Scientist: The surface this antibody Fv covers is a patch of strands and acidic loops on a cupin type-2 domain-containing protein.

The target is: MSEIKKSVFDARPQDLSDEFFELIAGNDEVKIERIISRGHTSPETGWYDQAQHEWVIVLQGEGEITFADGRIIKLGVGEHINIPAHCKHKVSWTKPDEETVWLAVFYS

The starting design is: VH: QVQLVQSGAEVKKPGASVKVSCKASGYTFTSFDINWMRQAPGQGLEWMGWIYPAEGETTYADKFQGRVTFTLDTSISTAYMELSRLRSDDTAVYYCARESILLDAFVYWGQGTLVTVSS VL: DVVMTQSPLSLPVTLGQPASISCRSSQSLLRGRRNTYLHWYLQKPGQSPQLLIYLGSYLDSGVPDRFSGSGSGTDFTLKISRVEAEDVGVYYCMQDLQSPYTFGQGTKLEIK

In silico complex, binder last:
Amino acid sequence: MSEIKKSVFDARPQDLSDEFFELIAGNDEVKIERIISRGHTSPETGWYDQAQHEWVIVLQGEGEITFADGRIIKLGVGEHINIPAHCKHKVSWTKPDEETVWLAVFYS
Amino acid sequence: QVQLVQSGAEVKKPGASVKVSCKASGYTFTSFDINWMRQAPGQGLEWMGWIYPAEGETTYADKFQGRVTFTLDTSISTAYMELSRLRSDDTAVYYCARESILLDAFVYWGQGTLVTVSS
Amino acid sequence: DVVMTQSPLSLPVTLGQPASISCRSSQSLLRGRRNTYLHWYLQKPGQSPQLLIYLGSYLDSGVPDRFSGSGSGTDFTLKISRVEAEDVGVYYCMQDLQSPYTFGQGTKLEIK
């Protein structure tokens, strides 16, 4: 298996009409994703209630996460948060005029 | 290899309860939800809820709220589904299943447990 | 609740011919920070369901490439380019974007 160096800041899609998700690495117990947003938000109704923990960091841009208990957390560059399994949340805002690059790690 | 092995078939009368077991092996039992589904004869699949072993948290589909209870015995890596006040329309094959983090789907299924409720 | 509607419910097919199964959700499954939360399962006669396609379009390990999944938003399609005898069973679409998780009614594929 050959290893090729990549950057989370490179190779972005030209079309961001929808949020972009890319698997970086993973197995049955962990998943690492790059996410690129430009003004995208979660659906207005419903909450994510995922079975795994999620650690997420913003590497470029800015995003906002709203929790079902009413907490609102804004993350700028270098800022991160751990979202425990089954903690209801949604992405309530991302910067509309530039790209936000997230790196998310889902684990058990 | 991840395996989910369920208890054997049951025949029950209306008004009774049934407790189906799902023994897990090949992974850290407390790290993943166990989901329960059922399938009446000739019918589709129906999700009943999940239990998260690390915290003991449960969610039940509204249809089953008040009649179903999910429990655990972590010492033997086993999840249980108990359905009470059985009716003839509870006759079904009951499945446990586990998600894959990478695939985000139910990859591992038990073999199913037939529960027959007859008067 | 997200309602999943499959079409057709019964699908008789001649061996070697293509097959197509449609699934429609009552709300979009292609939103937020996650991929499409739409999966396809096959339940062969007398067996537990088995995963075929996850996240809209990815084949599970060991699934033949004559299977494919496509679609976005609320409209999804599973295709079999050339039906074989081993493909007989009931096909279910399923969403796990929101609780309660919901399945389509199932499509029974049979050889005519």
């Amino acid at each position: 298996m050959s290893e090729i160096k990549k950057s989370v800041f490179d190779a972005r899609p030209q079309d961001l009409s929808d949020e972009f998700f890319e698997l970086i690495a993973g197995n049955d117990e962990v998943k690492i994703e790059r996410i690129i947003s430009r003004g995208h938000t979660s659906p207005e109704t419903g909450w994510y209630d995922q079975a795994q923990h999620e650690w997420v960091i913003v590497l470029q841009g800015e995003g906002e996460i709203t929790f079902a208990d009413g907490r609102i957390i804004k993350l700028g560059v270098g800022e991160h948060i751990n979202i425990p399994a089954h903690c209801k949340h949604k992405v309530s805002w991302t910067k509309p005029d530039e790209e936000t690059v997230w790196l998310a790690v889902f684990y058990s | 290899q991840v395996q989910l092995v369920q208890s054997g078939a049951e025949v029950k009368k209306p008004g009774a309860s049934v407790k189906v077991s799902c023994k897990a092996s090949g992974y850290t039992f407390t790290s993943f939800d166990i989901n329960w589904m059922r399938q009446a004869p000739g019918q589709g699949l129906e999700w009943m809820g999940w239990i998260y072993p690390a915290e003991g948290e449960t969610t039940y589909a509204d249809k089953f709220q008040g009649r179903v209870t999910f429990t655990l015995d972590t010492s033997i890596s086993t999840a249980y589904m108990e359905l009470s006040r059985l009716r003839s329309d509870d006759t079904a094959v009951y499945y446990c299943a586990r998600e894959s983090i990478l695939l985000d789907a139910f990859v591992y299924w038990g073999q199913g447990t037939l529960v027959t409720v007859s008067s | 609740d997200v309602v999943m509607t499959q079409s057709p419910l019964s699908l008789p097919v001649t061996l070697g011919q293509p097959a197509s199964i449609s699934c429609r959700s009552s709300q979009s499954l292609l939103r937020g920070r996650r991929n499409t939360y739409l999966h396809w399962y096959l339940q062969k006669p007398g067996q537990s369901p088995q995963l075929l396609i996850y996240l809209g379009s990815y084949l599970d390990s060991g699934v033949p490439d004559r299977f494919s999944g496509s679609g976005s938003g609320t409209d999804f399609t599973l295709k079999i380019s050339r039906v074989e005898a081993e493909d007989v069973g009931v096909y279910y679409c399923m969403q796990d974007l929101q609780s309660p998780y919901t399945f389509g009614q199932g499509t029974k594929l049979e050889i005519k």

Colleague: All structures and binding effects here come from prediction, not laboratory measurement. Numbering runs sequentially along each chain, not by an antibody scheme. Binder residues carry VH or VL; the rest are the target's. Each mutant builds on the template, the best design so far.

Scientist: Does the binder attach better with VH phenylalanine 32 to tyrosine, aspartate 33 to lysine, tyrosine 52 to leucine and isoleucine 101 to leucine?

Colleague: No, it is predicted to attach far less well, with no reliable pose. In the template, VH Asp33 and Tyr52 hold His86 while VH Ile101 lies against the Asp28 loop, so both sites may suffer.

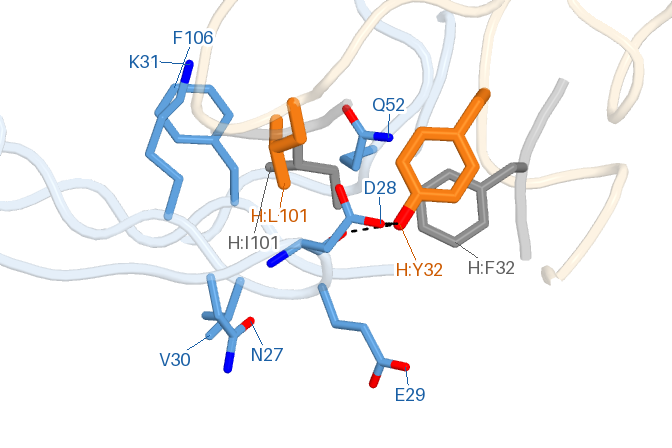
VH isoleucine 101 to leucine and phenylalanine 32 to tyrosine, old side chains gray and new orange, near target Asp28 and Gln52 in blue. Throughout, dashed lines are the polar contacts of just the one model drawn; the discussion ignores those that don't recur across predictions.

Scientist: After VH glutamate 57 to leucine and VL arginine 33 to leucine, does it bind more or less avidly?

Colleague: More avidly, the prediction suggests, and this becomes the template. VL Arg33 rested on Glu19; leucine reaches Pro13, Asp15, Asp18 and Phe20, and pairs backbones with Glu19. VH Leu57 settles against His86, which glutamate only grazed. Nonpolar packing plausibly helps at either site.

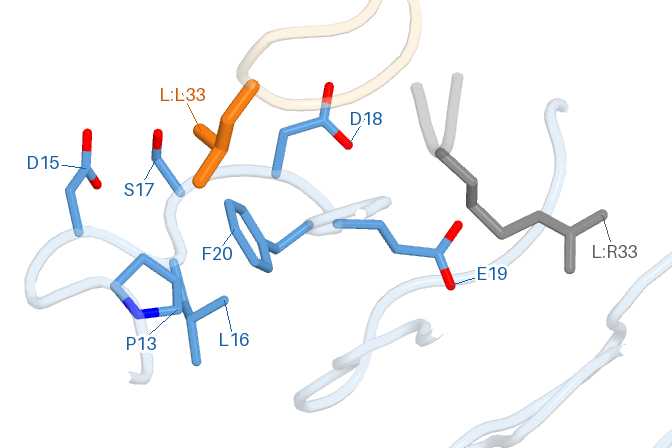
VL arginine 33 to leucine, overlaid on the new pose, near target Pro13, Glu19 and Phe20.

Scientist: What do you anticipate from VH serine 31 to asparagine, phenylalanine 32 to leucine and aspartate 33 to glutamine?

Colleague: A decline in predicted binding. VH Asn31 and Leu32 reach Glu29, but His86 loses its hydrogen bond from VH Asp33 and its packing with VH Tyr52, which probably outweighs the gains.

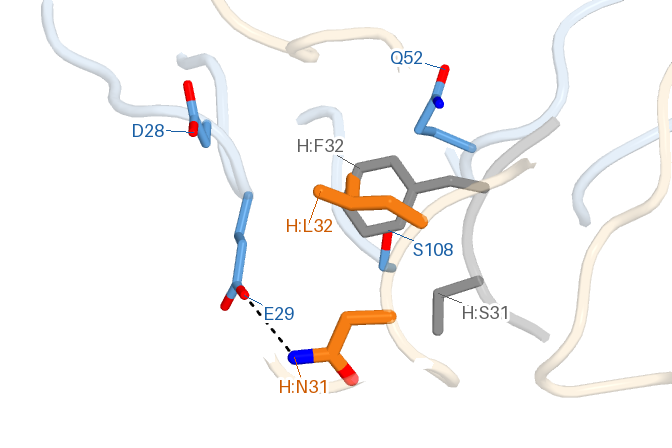
VH serine 31 to asparagine and phenylalanine 32 to leucine, near target Glu29 and Ser108.

Scientist: Do VH serine 31 to glycine, isoleucine 101 to valine and leucine 102 to alanine make it stickier?

Colleague: Yes, stickier as modelled, and all are kept. VH Ala102 gives up leucine's contact with Leu23 but forms a backbone hydrogen bond with Asn27, as VH Val101 does with Asp28. Smaller side chains may let the main chains approach. VH Gly31 only brushes Ser108.

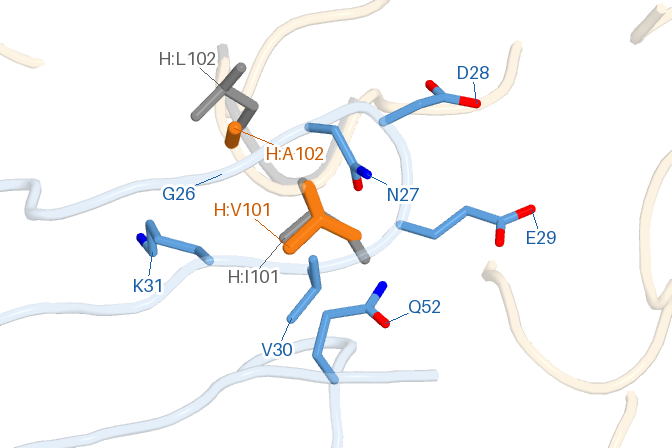
VH isoleucine 101 to valine and leucine 102 to alanine, near target Asn27 and Asp28.

Scientist: Is attachment better with VH serine 100 to asparagine and valine 101 to isoleucine, plus VL aspartate 96 to asparagine?

Colleague: No, it is predicted to be about as before, so the template stays. VH Asn100 adds a hydrogen bond to Asp28, and VH Ile101 keeps the backbone bond but leaves Lys31. VL position 96 has no steady contact either way.

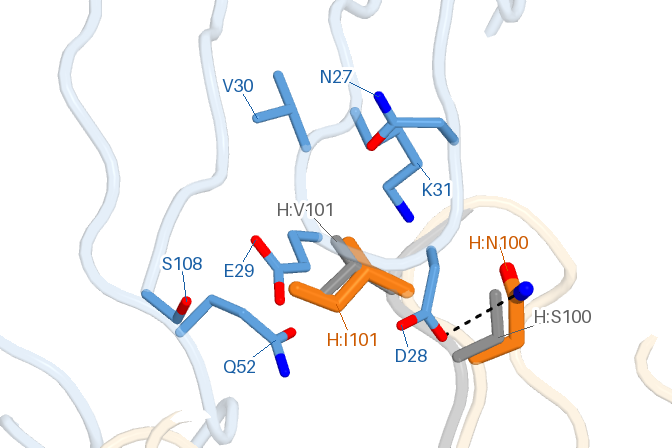
VH valine 101 to isoleucine and serine 100 to asparagine, near target Asp28 and Val30.

Scientist: Is binding more or less avid after VH tryptophan 50 to valine, arginine 98 to leucine and alanine 102 to arginine, with VL arginine 31 to glutamate?

Colleague: Far less avid by prediction, and no dependable complex emerges. The replaced side chains met His86, Asp28 and Phe21, among others, and arginine may crowd Gly26 and Asn27 where VH Ala102 fits.

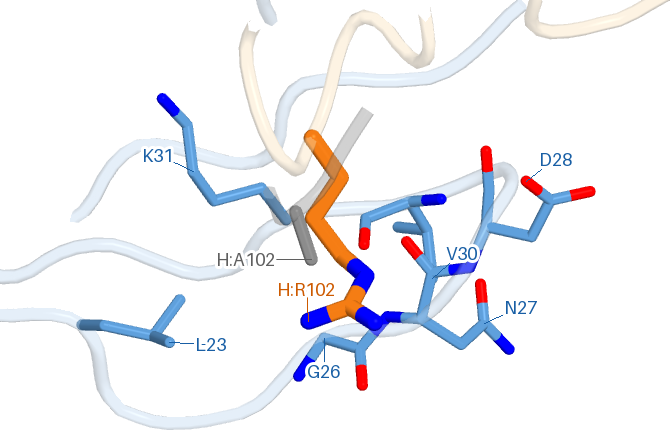
VH alanine 102 to arginine, laid onto the template's pose, near target Gly26 and Asn27.

Scientist: What would you expect from VH valine 101 to isoleucine, with VL arginine 34 to valine, asparagine 35 to isoleucine and tyrosine 58 to asparagine?

Colleague: A computed decline. VL positions 34 and 35 still meet Phe20 and Phe21, and VH Ile101 reaches further, to Phe106. However, VH Leu57 leaves His86 and VH Arg98 loses its bond to the Asp28 backbone, indirect losses that may be responsible.

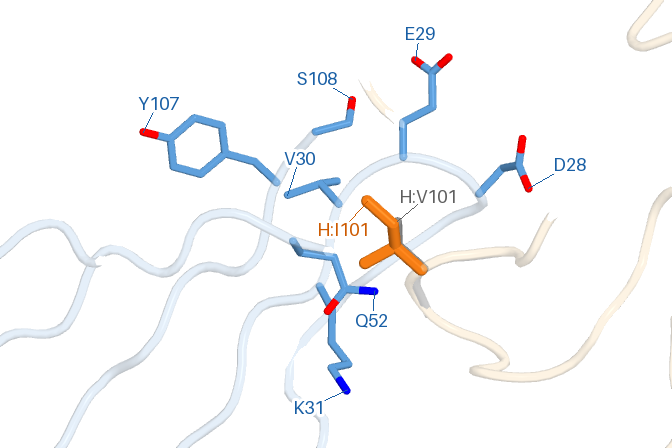
VH valine 101 to isoleucine, near target Asp28, Gln52 and Tyr107.

Scientist: Is it stickier with VH aspartate 104 to glutamate and valine 107 to lysine, plus VL arginine 34 to valine?

Colleague: Yes, it is predicted to be stickier, and this is the new template. VH Glu104 makes a salt bridge with Lys31, perhaps through longer reach, where the template's aspartate had no steady contact. VH Lys107 brings positive charge near Asp28, although VH Arg98 loses its salt bridge there. VL Val34 keeps the Phe20 contact.

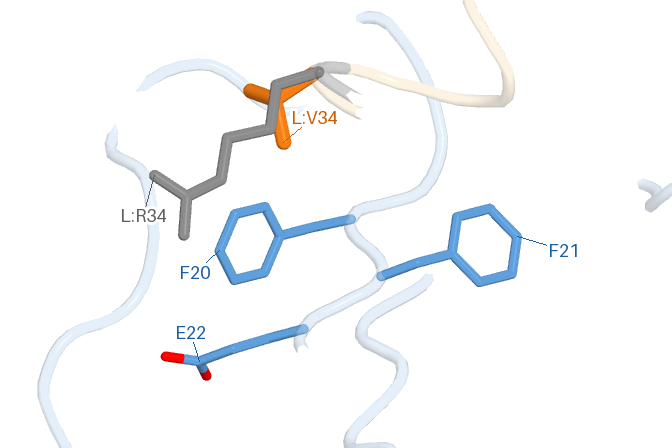
VL arginine 34 to valine, near target Phe20 and Phe21.

Scientist: Does it attach better after VH tryptophan 50 to serine and alanine 102 to tyrosine, with VL arginine 31 to isoleucine?

Colleague: No, far less well in the model, with no trustworthy pose. VH Trp50 covered His86, and VL Arg31 met Phe21 and Tyr48. Losing those, or forcing tyrosine against Gly26, could explain it.

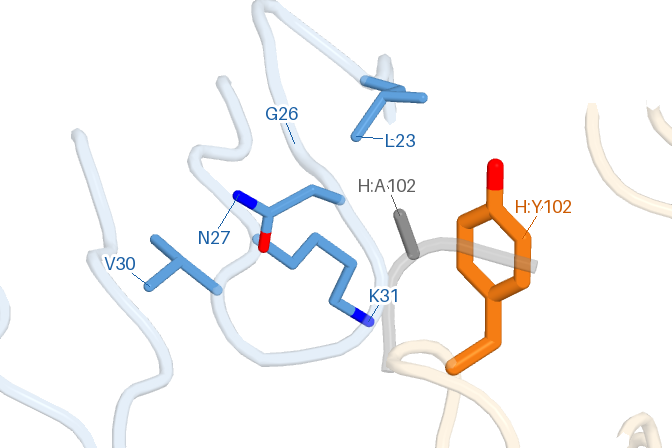
VH alanine 102 to tyrosine, laid onto the template's pose, near target Leu23 and Gly26.

Scientist: With VH tyrosine 52 to leucine, and VL arginine 31 to glutamine, leucine 33 to aspartate and asparagine 35 to glutamate, does it bind more or less avidly?

Colleague: Far less avidly, the prediction suggests, and its placement is uncertain. The new carboxylates would face Phe20, Phe21 and acidic Asp15, probably a poor match, while Ala85 and His86 lose the VH Tyr52 ring.

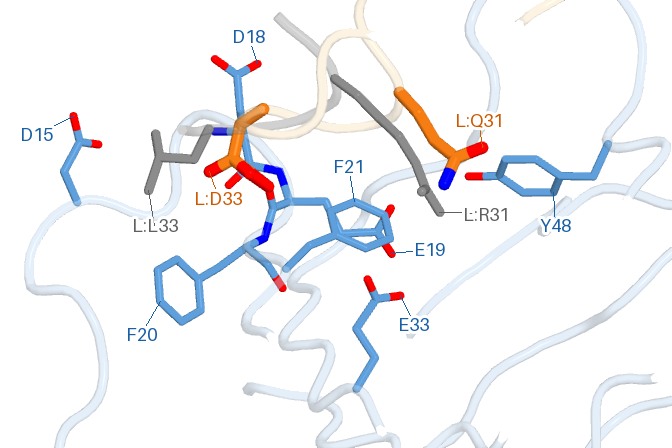
VL leucine 33 to aspartate and arginine 31 to glutamine, near target Asp15, Phe20 and Phe21.

Scientist: What outcome follows VH glycine 31 to isoleucine, valine 101 to tryptophan and tyrosine 108 to histidine?

Colleague: A large predicted decline, without a convincing pose. VH Val101 nestles between the Asp28 loop and Gln52, where tryptophan may not fit, and VH Tyr108 supplied a hydrogen bond to Asp28.

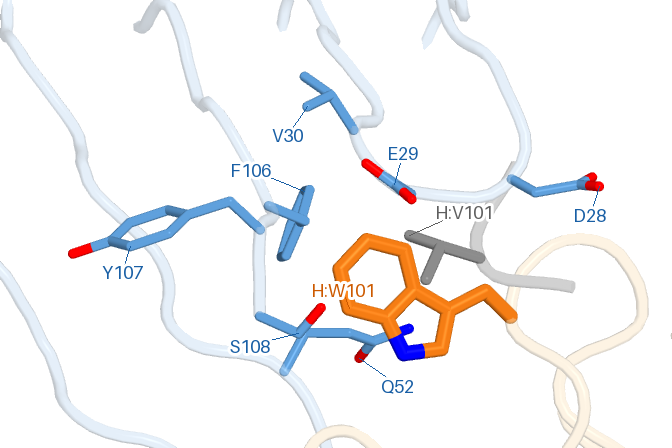
VH valine 101 to tryptophan, near target Val30, Gln52 and Phe106.

Scientist: Do VH glutamate 55 to threonine and leucine 103 to methionine, with VL leucine 29 to valine and tyrosine 37 to leucine, make it stickier?

Colleague: Yes, stickier as computed, and all carry forward. None of these positions touches the target steadily, though VH Met103 now grazes Asp28. The benefit may be indirect, since VL Arg31 gains a salt bridge with Glu33 and VH Asp33 regains packing with His86.

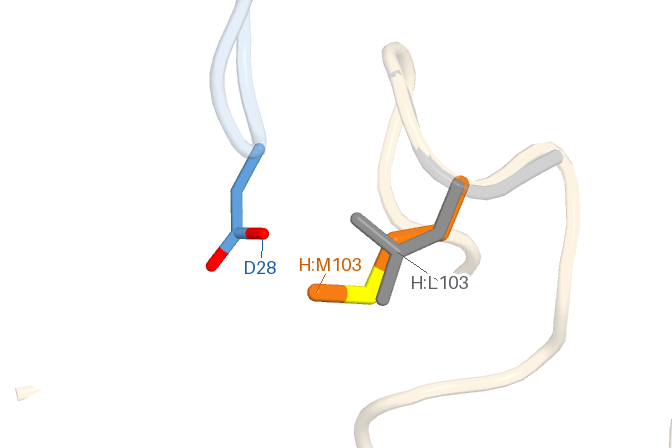
VH leucine 103 to methionine, near target Asp28.

Scientist: Is attachment better with VH glycine 31 to leucine, plus VL arginine 31 to leucine and leucine 33 to asparagine?

Colleague: No, predicted attachment is far poorer, and the pose is unresolved. VL Leu31 cannot form the Glu33 salt bridge, and polar VL Asn33 probably suits Pro13 and Phe20 less. VH Leu31 might also disturb the backbone bond to Ser108.

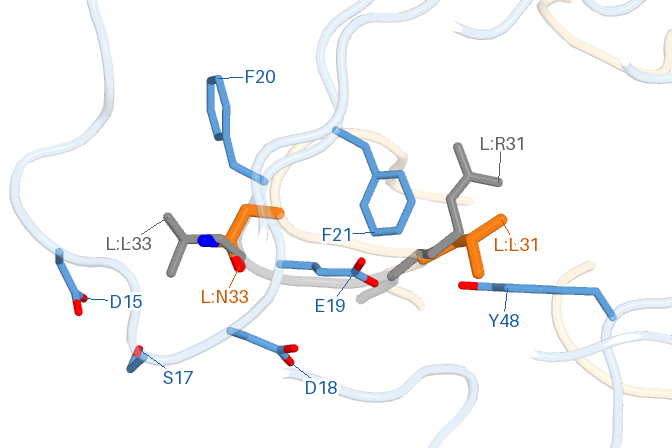
VL leucine 33 to asparagine and arginine 31 to leucine, laid onto the template's pose, near target Phe20 and Phe21.

Scientist: After VH valine 101 to isoleucine, alanine 102 to leucine and lysine 107 to alanine, is binding more or less avid?

Colleague: Far less avid, as modelled. The backbone pairing survives and VH Leu102 regains Leu23, but Asp28 loses packing with VH positions 100 and 107, and Glu33 loses its bridge to VL Arg31. VH Ile101 appeared in a neutral mutant, so the other mutations seem likelier causes.

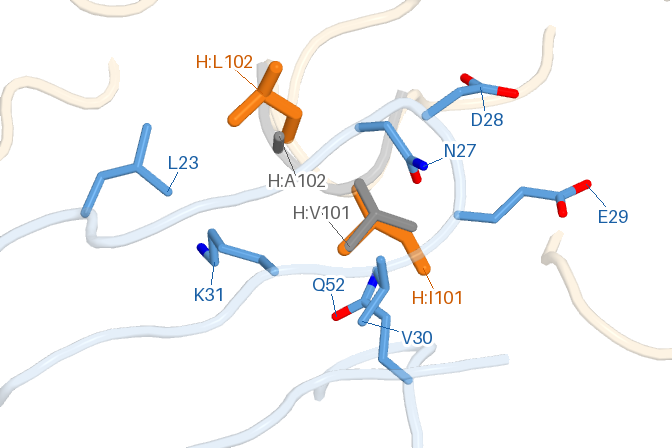
VH valine 101 to isoleucine and alanine 102 to leucine, near target Leu23 and Asp28.

Scientist: What do you anticipate from VH methionine 103 to glutamine and tyrosine 108 to lysine, with VL leucine 33 to arginine?

Colleague: A steep decline in predicted binding. VH Lys108 lacks tyrosine's hydrogen bond and packing with Asp28. VL Arg33 keeps Asp15 and Asp18 but loses Pro13, Phe20 and the Glu19 backbone bond, suggesting that opposite charge cannot replace fit here.

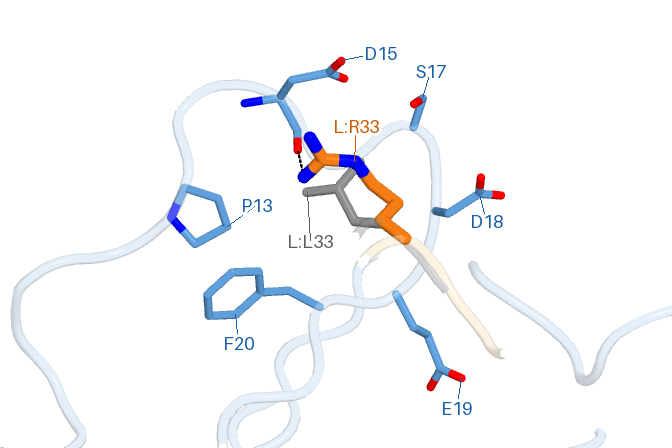
VL leucine 33 to arginine, near target Asp15, Asp18 and Phe20.

Scientist: Is it stickier with VH alanine 54 to glutamate, plus VL aspartate 60 to alanine and tyrosine 101 to proline?

Colleague: Yes, stickier by prediction, and it becomes the template. None of these positions contacts the target steadily before or after, so the contacts leave the gain unexplained.

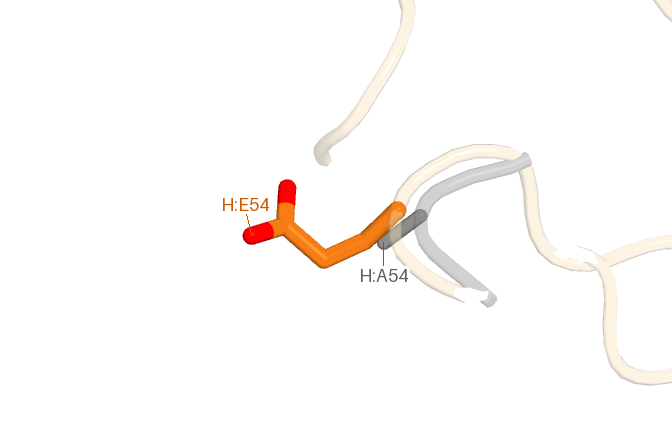
VH alanine 54 to glutamate, with no target residue close enough to draw.

Scientist: Does it attach better after VH arginine 98 to glycine and glutamate 104 to asparagine, with VL glycine 32 to histidine?

Colleague: No, it is predicted to attach far less well, in a shifted pose. VL His32 bonds to Glu19 and Thr41, but VH Gly98 abandons Asp28, and VH Asn104 trades the Lys31 salt bridge for hydrogen bonds. The new contacts apparently fail to compensate.

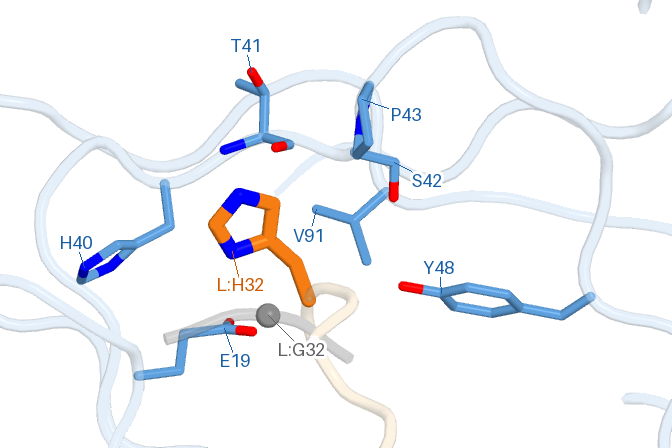
VL glycine 32 to histidine, overlaid on the new pose, near target Glu19, His40 and Thr41.

Scientist: Which design is best overall?

Colleague: The template that gains VH Glu54 with VL Ala60 and Pro101, predicted to bind far better than the start. It also carries VH Gly31, Thr55, Leu57, Val101, Ala102, Met103, Glu104 and Lys107, and VL Val29, Leu33, Val34 and Leu37.

Its sequence is: VH: QVQLVQSGAEVKKPGASVKVSCKASGYTFTGFDINWMRQAPGQGLEWMGWIYPETGLTTYADKFQGRVTFTLDTSISTAYMELSRLRSDDTAVYYCARESVAMEAFKYWGQGTLVTVSS VL: DVVMTQSPLSLPVTLGQPASISCRSSQSVLRGLVNTLLHWYLQKPGQSPQLLIYLGSYLASGVPDRFSGSGSGTDFTLKISRVEAEDVGVYYCMQDLQSPPTFGQGTKLEIK

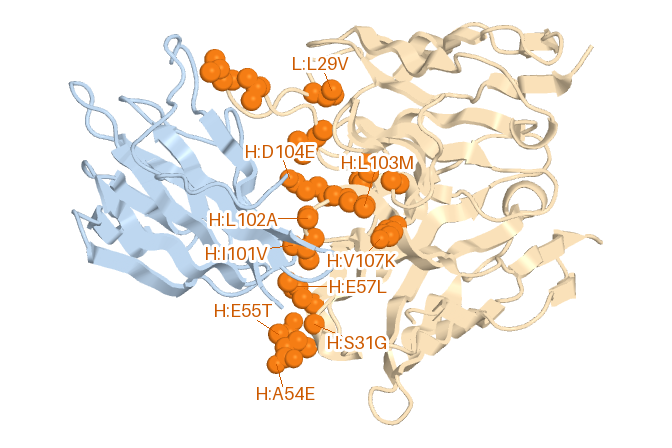
The final complex, target pale blue and binder pale orange, with side chains that differ from the start as orange spheres.

Scientist: So what does this target want from a binder?

Colleague: The mutations come in groups, so individual preferences are inferred. At target Asn27 and Asp28, the predictions favor backbone pairing through compact VH Val101 and Ala102, with VH Arg98, Lys107 and Tyr108 around the aspartate. At target His86, they favor a hydrogen bond from VH Asp33 amid aromatic VH Trp50 and Tyr52 and nonpolar VH Leu57. Near target Pro13, Phe20 and Phe21, they favor aliphatic VL Leu33 and Val34, with VL Asn35 bonding to the backbone. Charges pair VH Glu104 with target Lys31, and VL Arg31 with target Glu33.

They disfavor bulk at VH 102, a large ring at VH 101, polar or charged side chains at VL 33, and stripping away the partners of target Asp28 or His86.